The target is an SRPBCC domain-containing protein from Brevundimonas.

Target sequence: MAIRIEHRIGVAATTERVWEIIADLERWGEWNPLHPEASGRIAIGGTLDLVERLDGEPDRRAQVRVPDWTPETQLIWDDKRGFMARSRRYFELEPLGEGAGCVLANGEIFEGWRGEDWAAARRRKLRAAYEAVNEAIKARAES

Starting minibinder: SMSEAARQKLIRLLRLYLFLAEAEYREVVARAEENGDDSEAAKEEIREGEEIIASIRRKLREAEAQ

The predicted pose of the binder on its target:
């Protein structure tokens, strides 16, 4: 059984513009309240080095793996959080039509007994974090 | 106090979790050995697995002793 926690938001910008913000890992620290540090390579089989900052939790440094990605559409990374605790994090973009902007989805799927238990205990906090990321991307894309 | 039906359901669930935990533990240890991984992250995952398995075994013994 898996737990999905997600936030979706409408952005008055193209998928290309939103993607440019997401793919620029080195600048995540300028806007991303959940990942104040990020580096690595967006490539199939590549790794990212991230800091995860959740309210009321110690910052967590993680090396995560990119199983797949599609420019202007989707970025995914897999996070082995510990024993029986893994998750898949994603950004997804869906255009609303020419000139109408896009929908940005931002979420995580938690698997494994510990992973699901951990996420269930923090569902509200995690959703708020994904919302804060989406709002920050929206503000940057529309500026 | 827990009913007999609820206790039997708990026992079945704990046996399932123990099976899954032991399977993942074997995989984690095998992967660390195959890759020669002596990192603190690998050691922590092995330690976590040992602690979780011990905890499940203790809970199972307690449930079966009722």
């Amino acid at each position: 059984m898996a737990i999905r926690i997600e936030h979706r938001i409408g952005v008055a910008a193209t998928t290309e513009r939103v993607w440019e913000i997401i793919a620029d890992l080195e600048r995540w620290g300028e806007w991303n309240p959940l990942h104040p540090e990020a580096s690595g390579r967006i490539a199939i089989g590549g790794t990212l080095d991230l800091v995860e900052r959740l309210d009321g939790e110690p910052d967590r440094r993680a090396q995560v793996r990119v199983p797949d990605w599609t420019p202007e559409t989707q970025l995914i990374w897999d996070d082995k959080r510990g024993f029986m605790a893994r998750s898949r994090r994603y950004f997804e973009l869906e255009p609303l039509g020419e000139g109408a902007g896009c929908v940005l989805a931002n979420g995580e799927i938690f698997e494994g007994w510990r992973g699901e238990d951990w996420a269930a205990a923090r569902r509200r906090k995690l959703r708020a974090a994904y919302e804060a990321v989406n709002e920050a991307i929206k503000a940057r894309a529309e500026s | 106090s827990m009913s007999e039906a609820a206790r039997q359901k708990l026992i079945r669930l704990l046996r399932l979790y123990l099976f899954l935990a032991e399977a993942e533990y074997r995989e984690v240890v095998a992967r660390a050995e195959e890759n020669g991984d002596d990192s603190e992250a690998a050691k922590e995952e092995i330690r976590e697995g040992e602690e979780i398995i011990a905890s499940i075994r203790r809970k199972l013994r307690e449930a079966e002793a009722q």

All structures and binding outcomes here come from computation, not measurement.

In the binder, Tyr25 rests against the target's loop residue Phe83, while Glu45 touches that ring and forms a salt bridge with the target's Lys80. Is there any binding benefit from Tyr25→Ser with Glu45→Gln? None: the pair is a large predicted liability, and no reliable pose emerges. Losing an aromatic ring, a charge or both could be responsible.

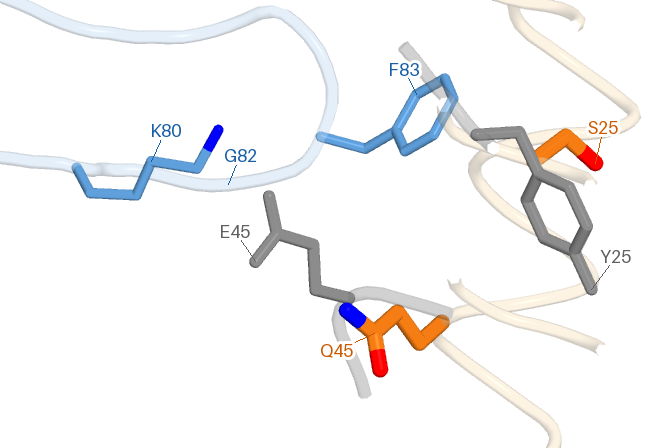
The binder's Tyr25→Ser and Glu45→Gln by target Lys80 and Phe83, with old side chains gray, new ones orange and target residues blue. In every panel, a dashed line is a polar contact in that particular model; only those that persist from model to model count as bonds in the text.

Binder Glu48, in the second helix, hydrogen-bonds to the target's Phe83 backbone and pairs with its Arg114. Does Glu48→Ala give the target a stronger partner? No, a roughly equivalent one is predicted. Alanine only grazes both residues, so those polar contacts appear dispensable here. The parent sequence, the best so far, remains the starting one.

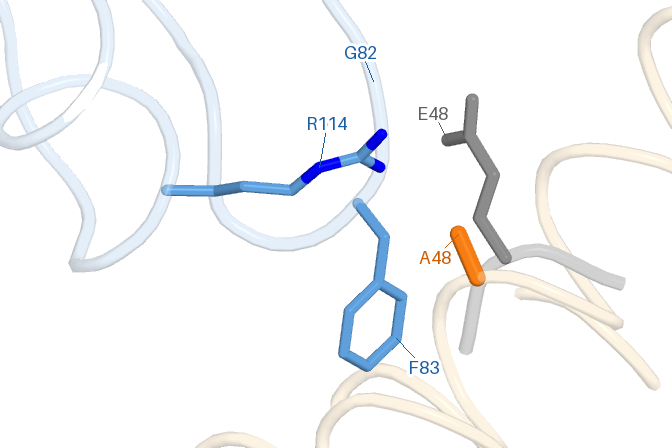
Binder Glu48→Ala near target Phe83 and Arg114.

Binder Glu24, in the first helix, pairs with target Lys80, lies against Phe83 and Met84, and hydrogen-bonds to the Met84 backbone. How does Glu24→Ala, together with Glu48→Asp at the Arg114 contact, alter the interaction? The modelled interaction is greatly diminished, with no dependable placement. Alanine cannot make Glu24's polar contacts, though the shorter acid at 48 may share the blame.

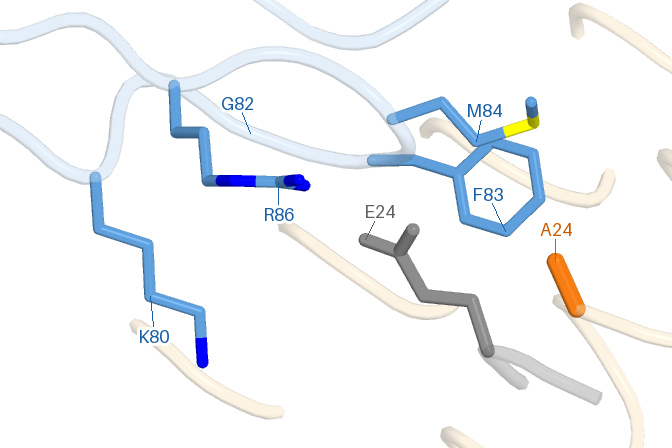
Binder Glu24→Ala near target Lys80, Phe83 and Met84.

After Tyr25→His alone, which replaces a ring lying against target Phe83, does the binder attach better? No, it is predicted to attach less well, and its position is uncertain. Histidine is smaller and more polar, so it probably covers the phenylalanine less effectively.

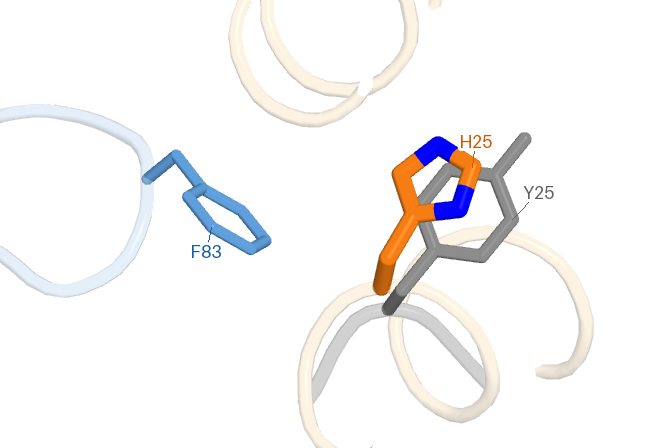
Binder Tyr25→His beside target Phe83.

Binder Tyr17 leans on Trp113, in a target helix. True or false: Tyr17→Asp would impair recognition? True, predicted recognition falls, and no convincing pose is found. A short acid offers tryptophan little surface and may be repelled by the target's nearby Asp117.

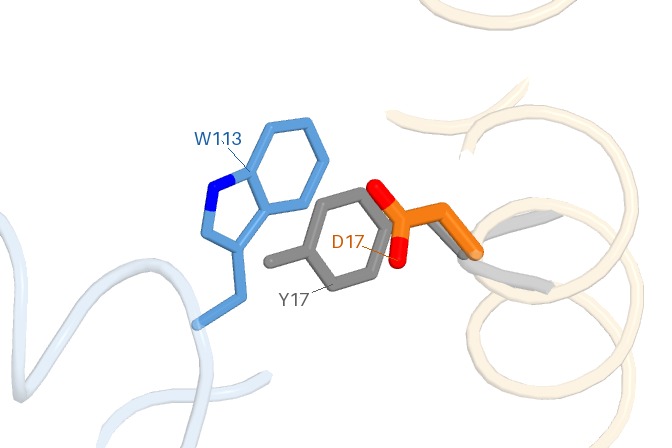
Binder Tyr17→Asp beside target Trp113.

Is anything gained from Glu24→Pro, at the binder residue linking target Lys80, Phe83 and Met84? No, it is a severe liability in the prediction, which settles on no clear pose. Proline removes the carboxylate and may also distort the first helix.

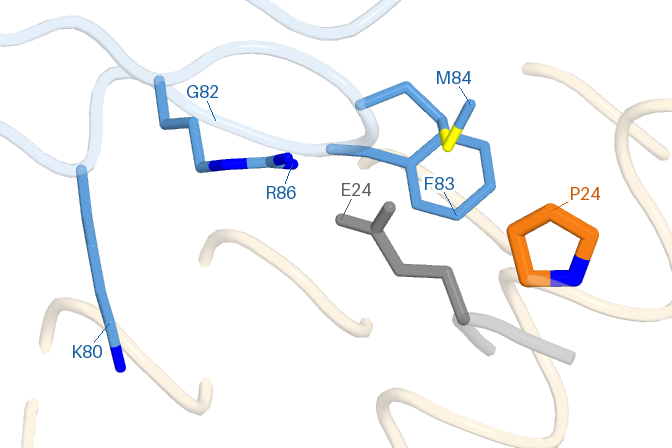
Binder Glu24→Pro near target Lys80, Phe83 and Met84.

Binder Glu24 and Tyr25 both touch target Phe83, and Glu24 also holds Lys80 and Met84. Do Glu24→Leu and Tyr25→Ile make a stronger partner? No, the computed partner is far weaker and cannot be placed reliably. Hydrophobic bulk seems a poor substitute for the acid and the ring, though their separate effects are unknown.

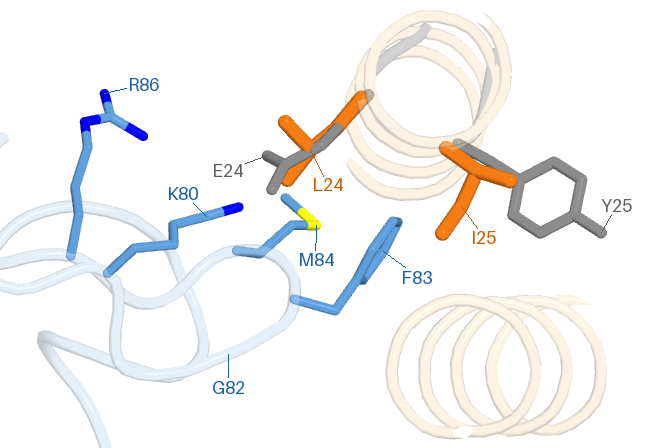
Binder Glu24→Leu and Tyr25→Ile near target Lys80, Phe83 and Met84.

The binder's small Ala21 sits against target Phe83. What does Ala21→Glu do to the interaction? It sharply diminishes it in the model, leaving no trustworthy pose. A long, charged side chain probably fits badly so close to the aromatic ring.

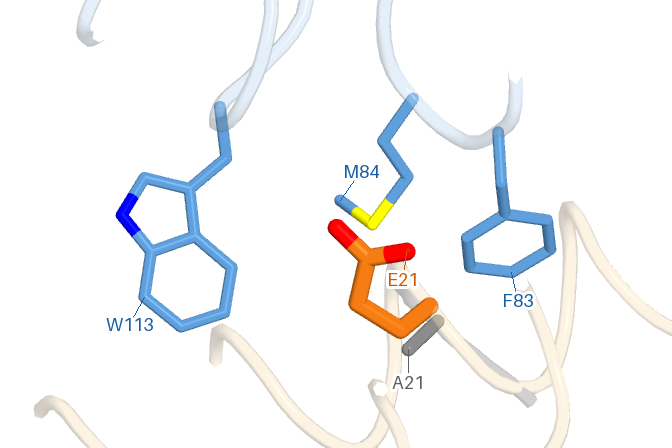
Binder Ala21→Glu near target Phe83, Met84 and Trp113.

Binder Glu45 pairs with target Lys80, and Gly49 just brushes Phe83. Does the binder attach better after Glu45→Arg and Gly49→Asn? No, it is expected to attach far less well, with no settled position. Arginine may repel Lys80 and asparagine may crowd Phe83, but this variant cannot separate the two.

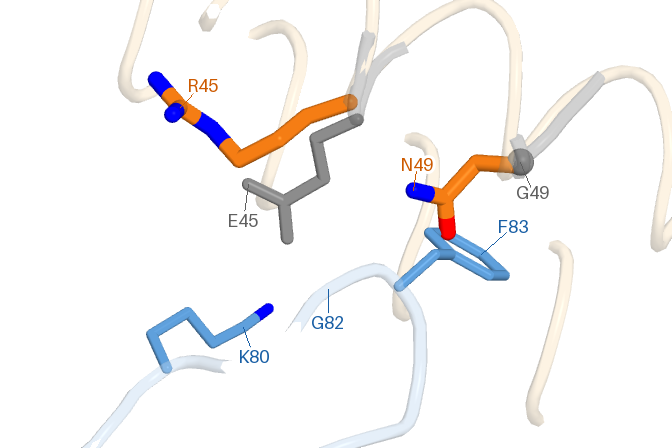
Binder Glu45→Arg and Gly49→Asn near target Lys80 and Phe83.

Suppose Glu45→Lys alone reverses the binder charge facing target Lys80, beside Phe83. Is it true that recognition would suffer? True, and heavily, according to the prediction, which yields no reliable pose. Two positive charges in place of a salt bridge are the likely cause.

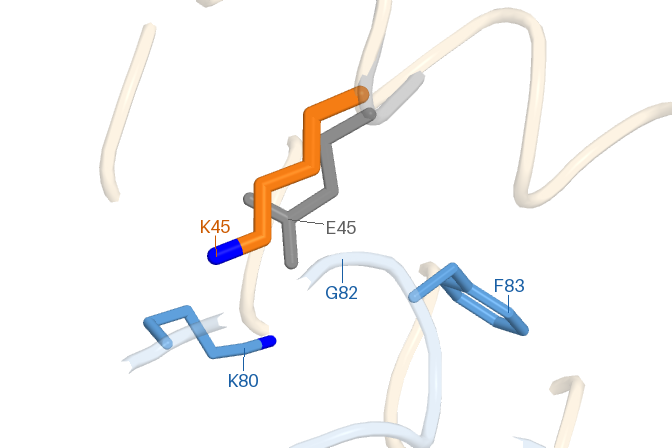
Binder Glu45→Lys near target Lys80 and Phe83.

Binder Gly49 has no side chain and only skims target Phe83. Any benefit from Gly49→Met? None: it is a major predicted liability, and the binder's placement is unresolved. Glycine's value may be the room it leaves for the target's ring.

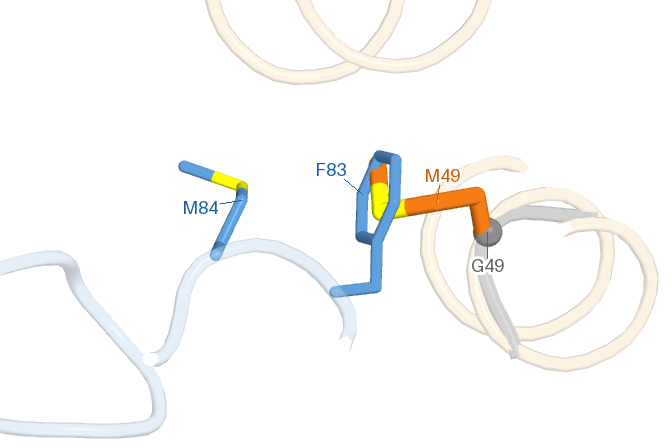
Binder Gly49→Met near target Phe83 and Met84.

Would Glu45→Pro, replacing the binder's acid against target Lys80 and Phe83, yield a stronger partner? No, a comparable one is predicted. Proline hardly meets Phe83 and the salt bridge is gone, but binder Leu14 and Lys59 now touch target Trp113, perhaps compensating. Losing this negative charge thus seems more tolerable than reversing it. The parent sequence is still unchanged.

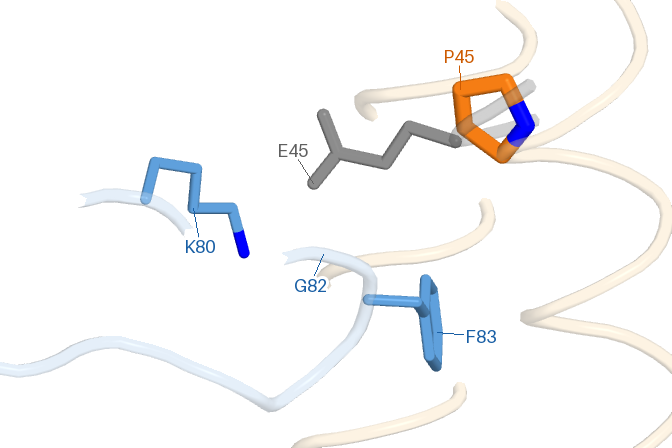
Binder Glu45→Pro near target Lys80 and Phe83.

Binder Ala21 and Val28 both contact target Phe83 from the first helix. How do Ala21→Ser and Val28→Leu affect the interaction? The predicted interaction is greatly enhanced, and this variant becomes the parent sequence. Both new residues still meet Phe83, and Ser21 adds a hydrogen bond to target Trp113. Binder Tyr17 gains one to target Asp117, while Glu24 loses its bond to the Met84 backbone. Serine offers a polar group with little added bulk, and leucine may cover the ring better, but neither can be credited alone.

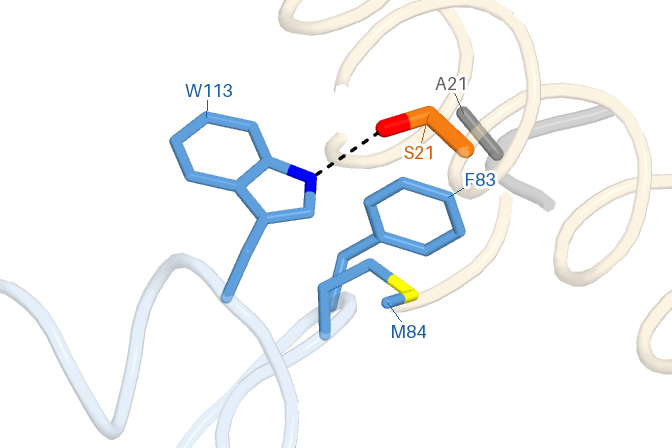
Binder Ala21→Ser near target Phe83, Met84 and Trp113.

In this parent sequence, Tyr17 lies against target Trp113 and hydrogen-bonds to Asp117. Does the binder attach better after Tyr17→Arg? Yes, it is predicted to, and the change is carried forward. Arginine keeps the Trp113 contact and forms a salt bridge with Asp117. Binder Glu24 also pairs with target Lys80 and recovers its Met84 backbone bond, and Glu45 meets target Gly82. A long, positive side chain plausibly suits both the tryptophan and the acid, where aspartate suited neither.

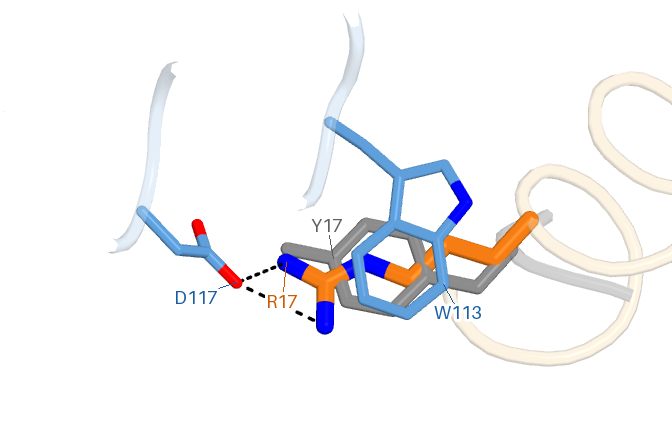
Binder Tyr17→Arg beside target Trp113 and Asp117.

Binder Ser21 touches target Phe83 and hydrogen-bonds to Trp113. True or false: Ser21→Ile would impair recognition? True, computed recognition drops steeply, with no credible pose. Isoleucine cannot make the hydrogen bond and, like glutamate earlier, is probably too large.

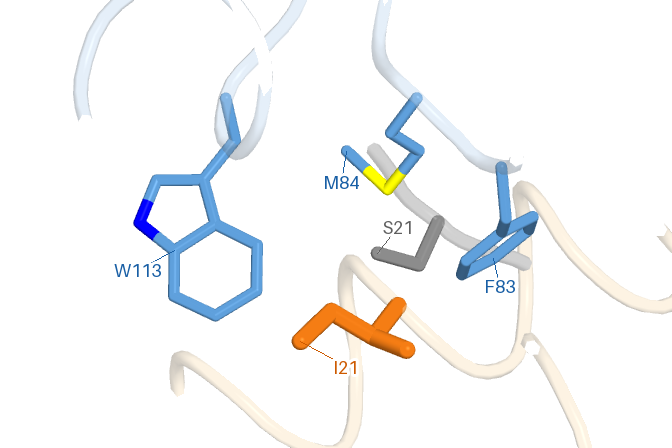
Binder Ser21→Ile near target Phe83, Met84 and Trp113.

Binder Ile52 nestles against target Phe83, Trp113 and Arg114, while Ile56 only grazes Trp113. Is there a benefit from Ile52→Ser with Ile56→Ser? None: the pair is a large liability in the model. Ser52 keeps only Phe83, and Ser56 still just brushes Trp113. The binder shifts, and its Glu24 loses salt bridges to target Lys80 and Arg86 along with the Met84 backbone bond. Lost hydrophobic support is the likely reason. Ile52 made more contact, but neither change is tested alone.

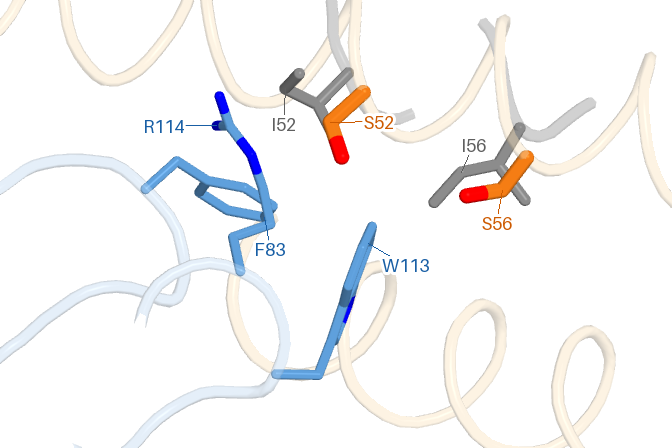
Binder Ile52→Ser and Ile56→Ser near target Phe83, Trp113 and Arg114.

Binder Glu45 now pairs with target Lys80 and touches Gly82 and Phe83, while Glu48 pairs with Arg114 and holds Phe83 by packing and a backbone hydrogen bond. Do Glu45→Ser and Glu48→His give a stronger partner? No, a much weaker one is predicted, with no dependable pose. Each acid was replaceable singly in the starting design, so losing both, or a poor fit of these replacements, may be the problem.

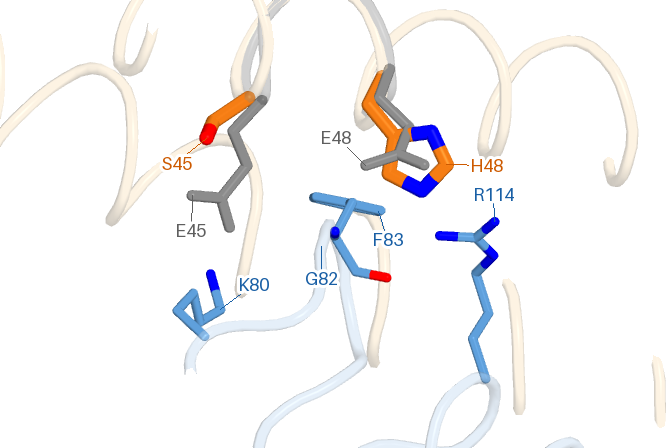
Binder Glu45→Ser and Glu48→His near target Lys80, Phe83 and Arg114.

How does Glu48→Asn alone, at the binder's contact with target Phe83 and Arg114, alter the interaction? The modelled interaction is greatly diminished. The binder moves, and Asn48 makes no lasting contact with the target. Lost contacts do not fully explain this, since alanine was tolerated here, although in an earlier parent sequence.

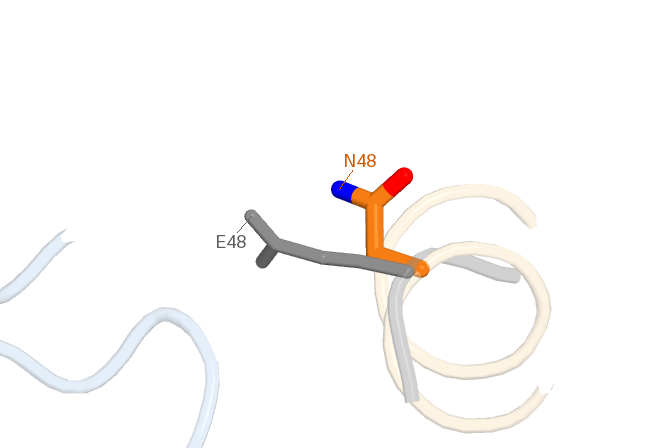
The binder's Glu48→Asn change in close-up.

The best design carries Tyr17→Arg, Ala21→Ser and Val28→Leu. It is predicted to bind far better than the start, with a confidently modelled interface.

Final sequence: SMSEAARQKLIRLLRLRLFLSEAEYRELVARAEENGDDSEAAKEEIREGEEIIASIRRKLREAEAQ

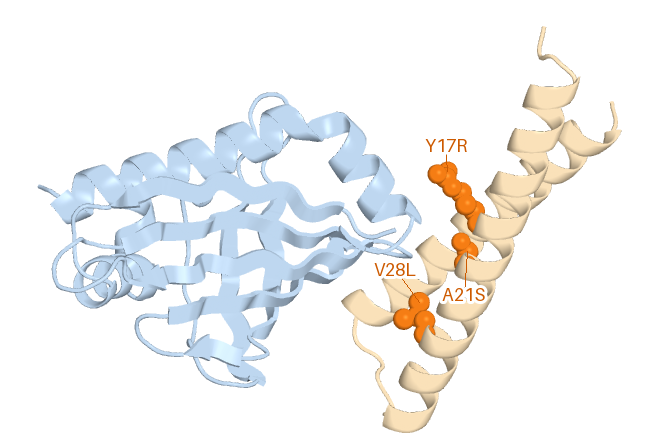
The final complex, with the target pale blue, the binder pale orange and side chains that differ from the start as orange spheres.

The predictions favor a binder that surrounds the target's Phe83 with two helices. On the binder, that means tyrosine at 25, leucine at 28 and hydrophobic isoleucine at 52, with small residues at 21 and 49. Serine at 21 also hydrogen-bonds to target Trp113, and arginine at 17 serves both Trp113 and Asp117.

Around this core, the predictions favor complementary charges. Binder Glu24 engages target Lys80, Arg86 and the Met84 backbone, and every variant replacing it fares far worse. Binder Glu45 and Glu48 face target Lys80 and Arg114 and are best kept, although the starting design tolerates proline at 45 or alanine at 48. The models argue against bulk at binder positions 21 and 49, aspartate at 17, histidine at 25, positive charge at 45, asparagine at 48, and shrinking both 52 and 56 to serine.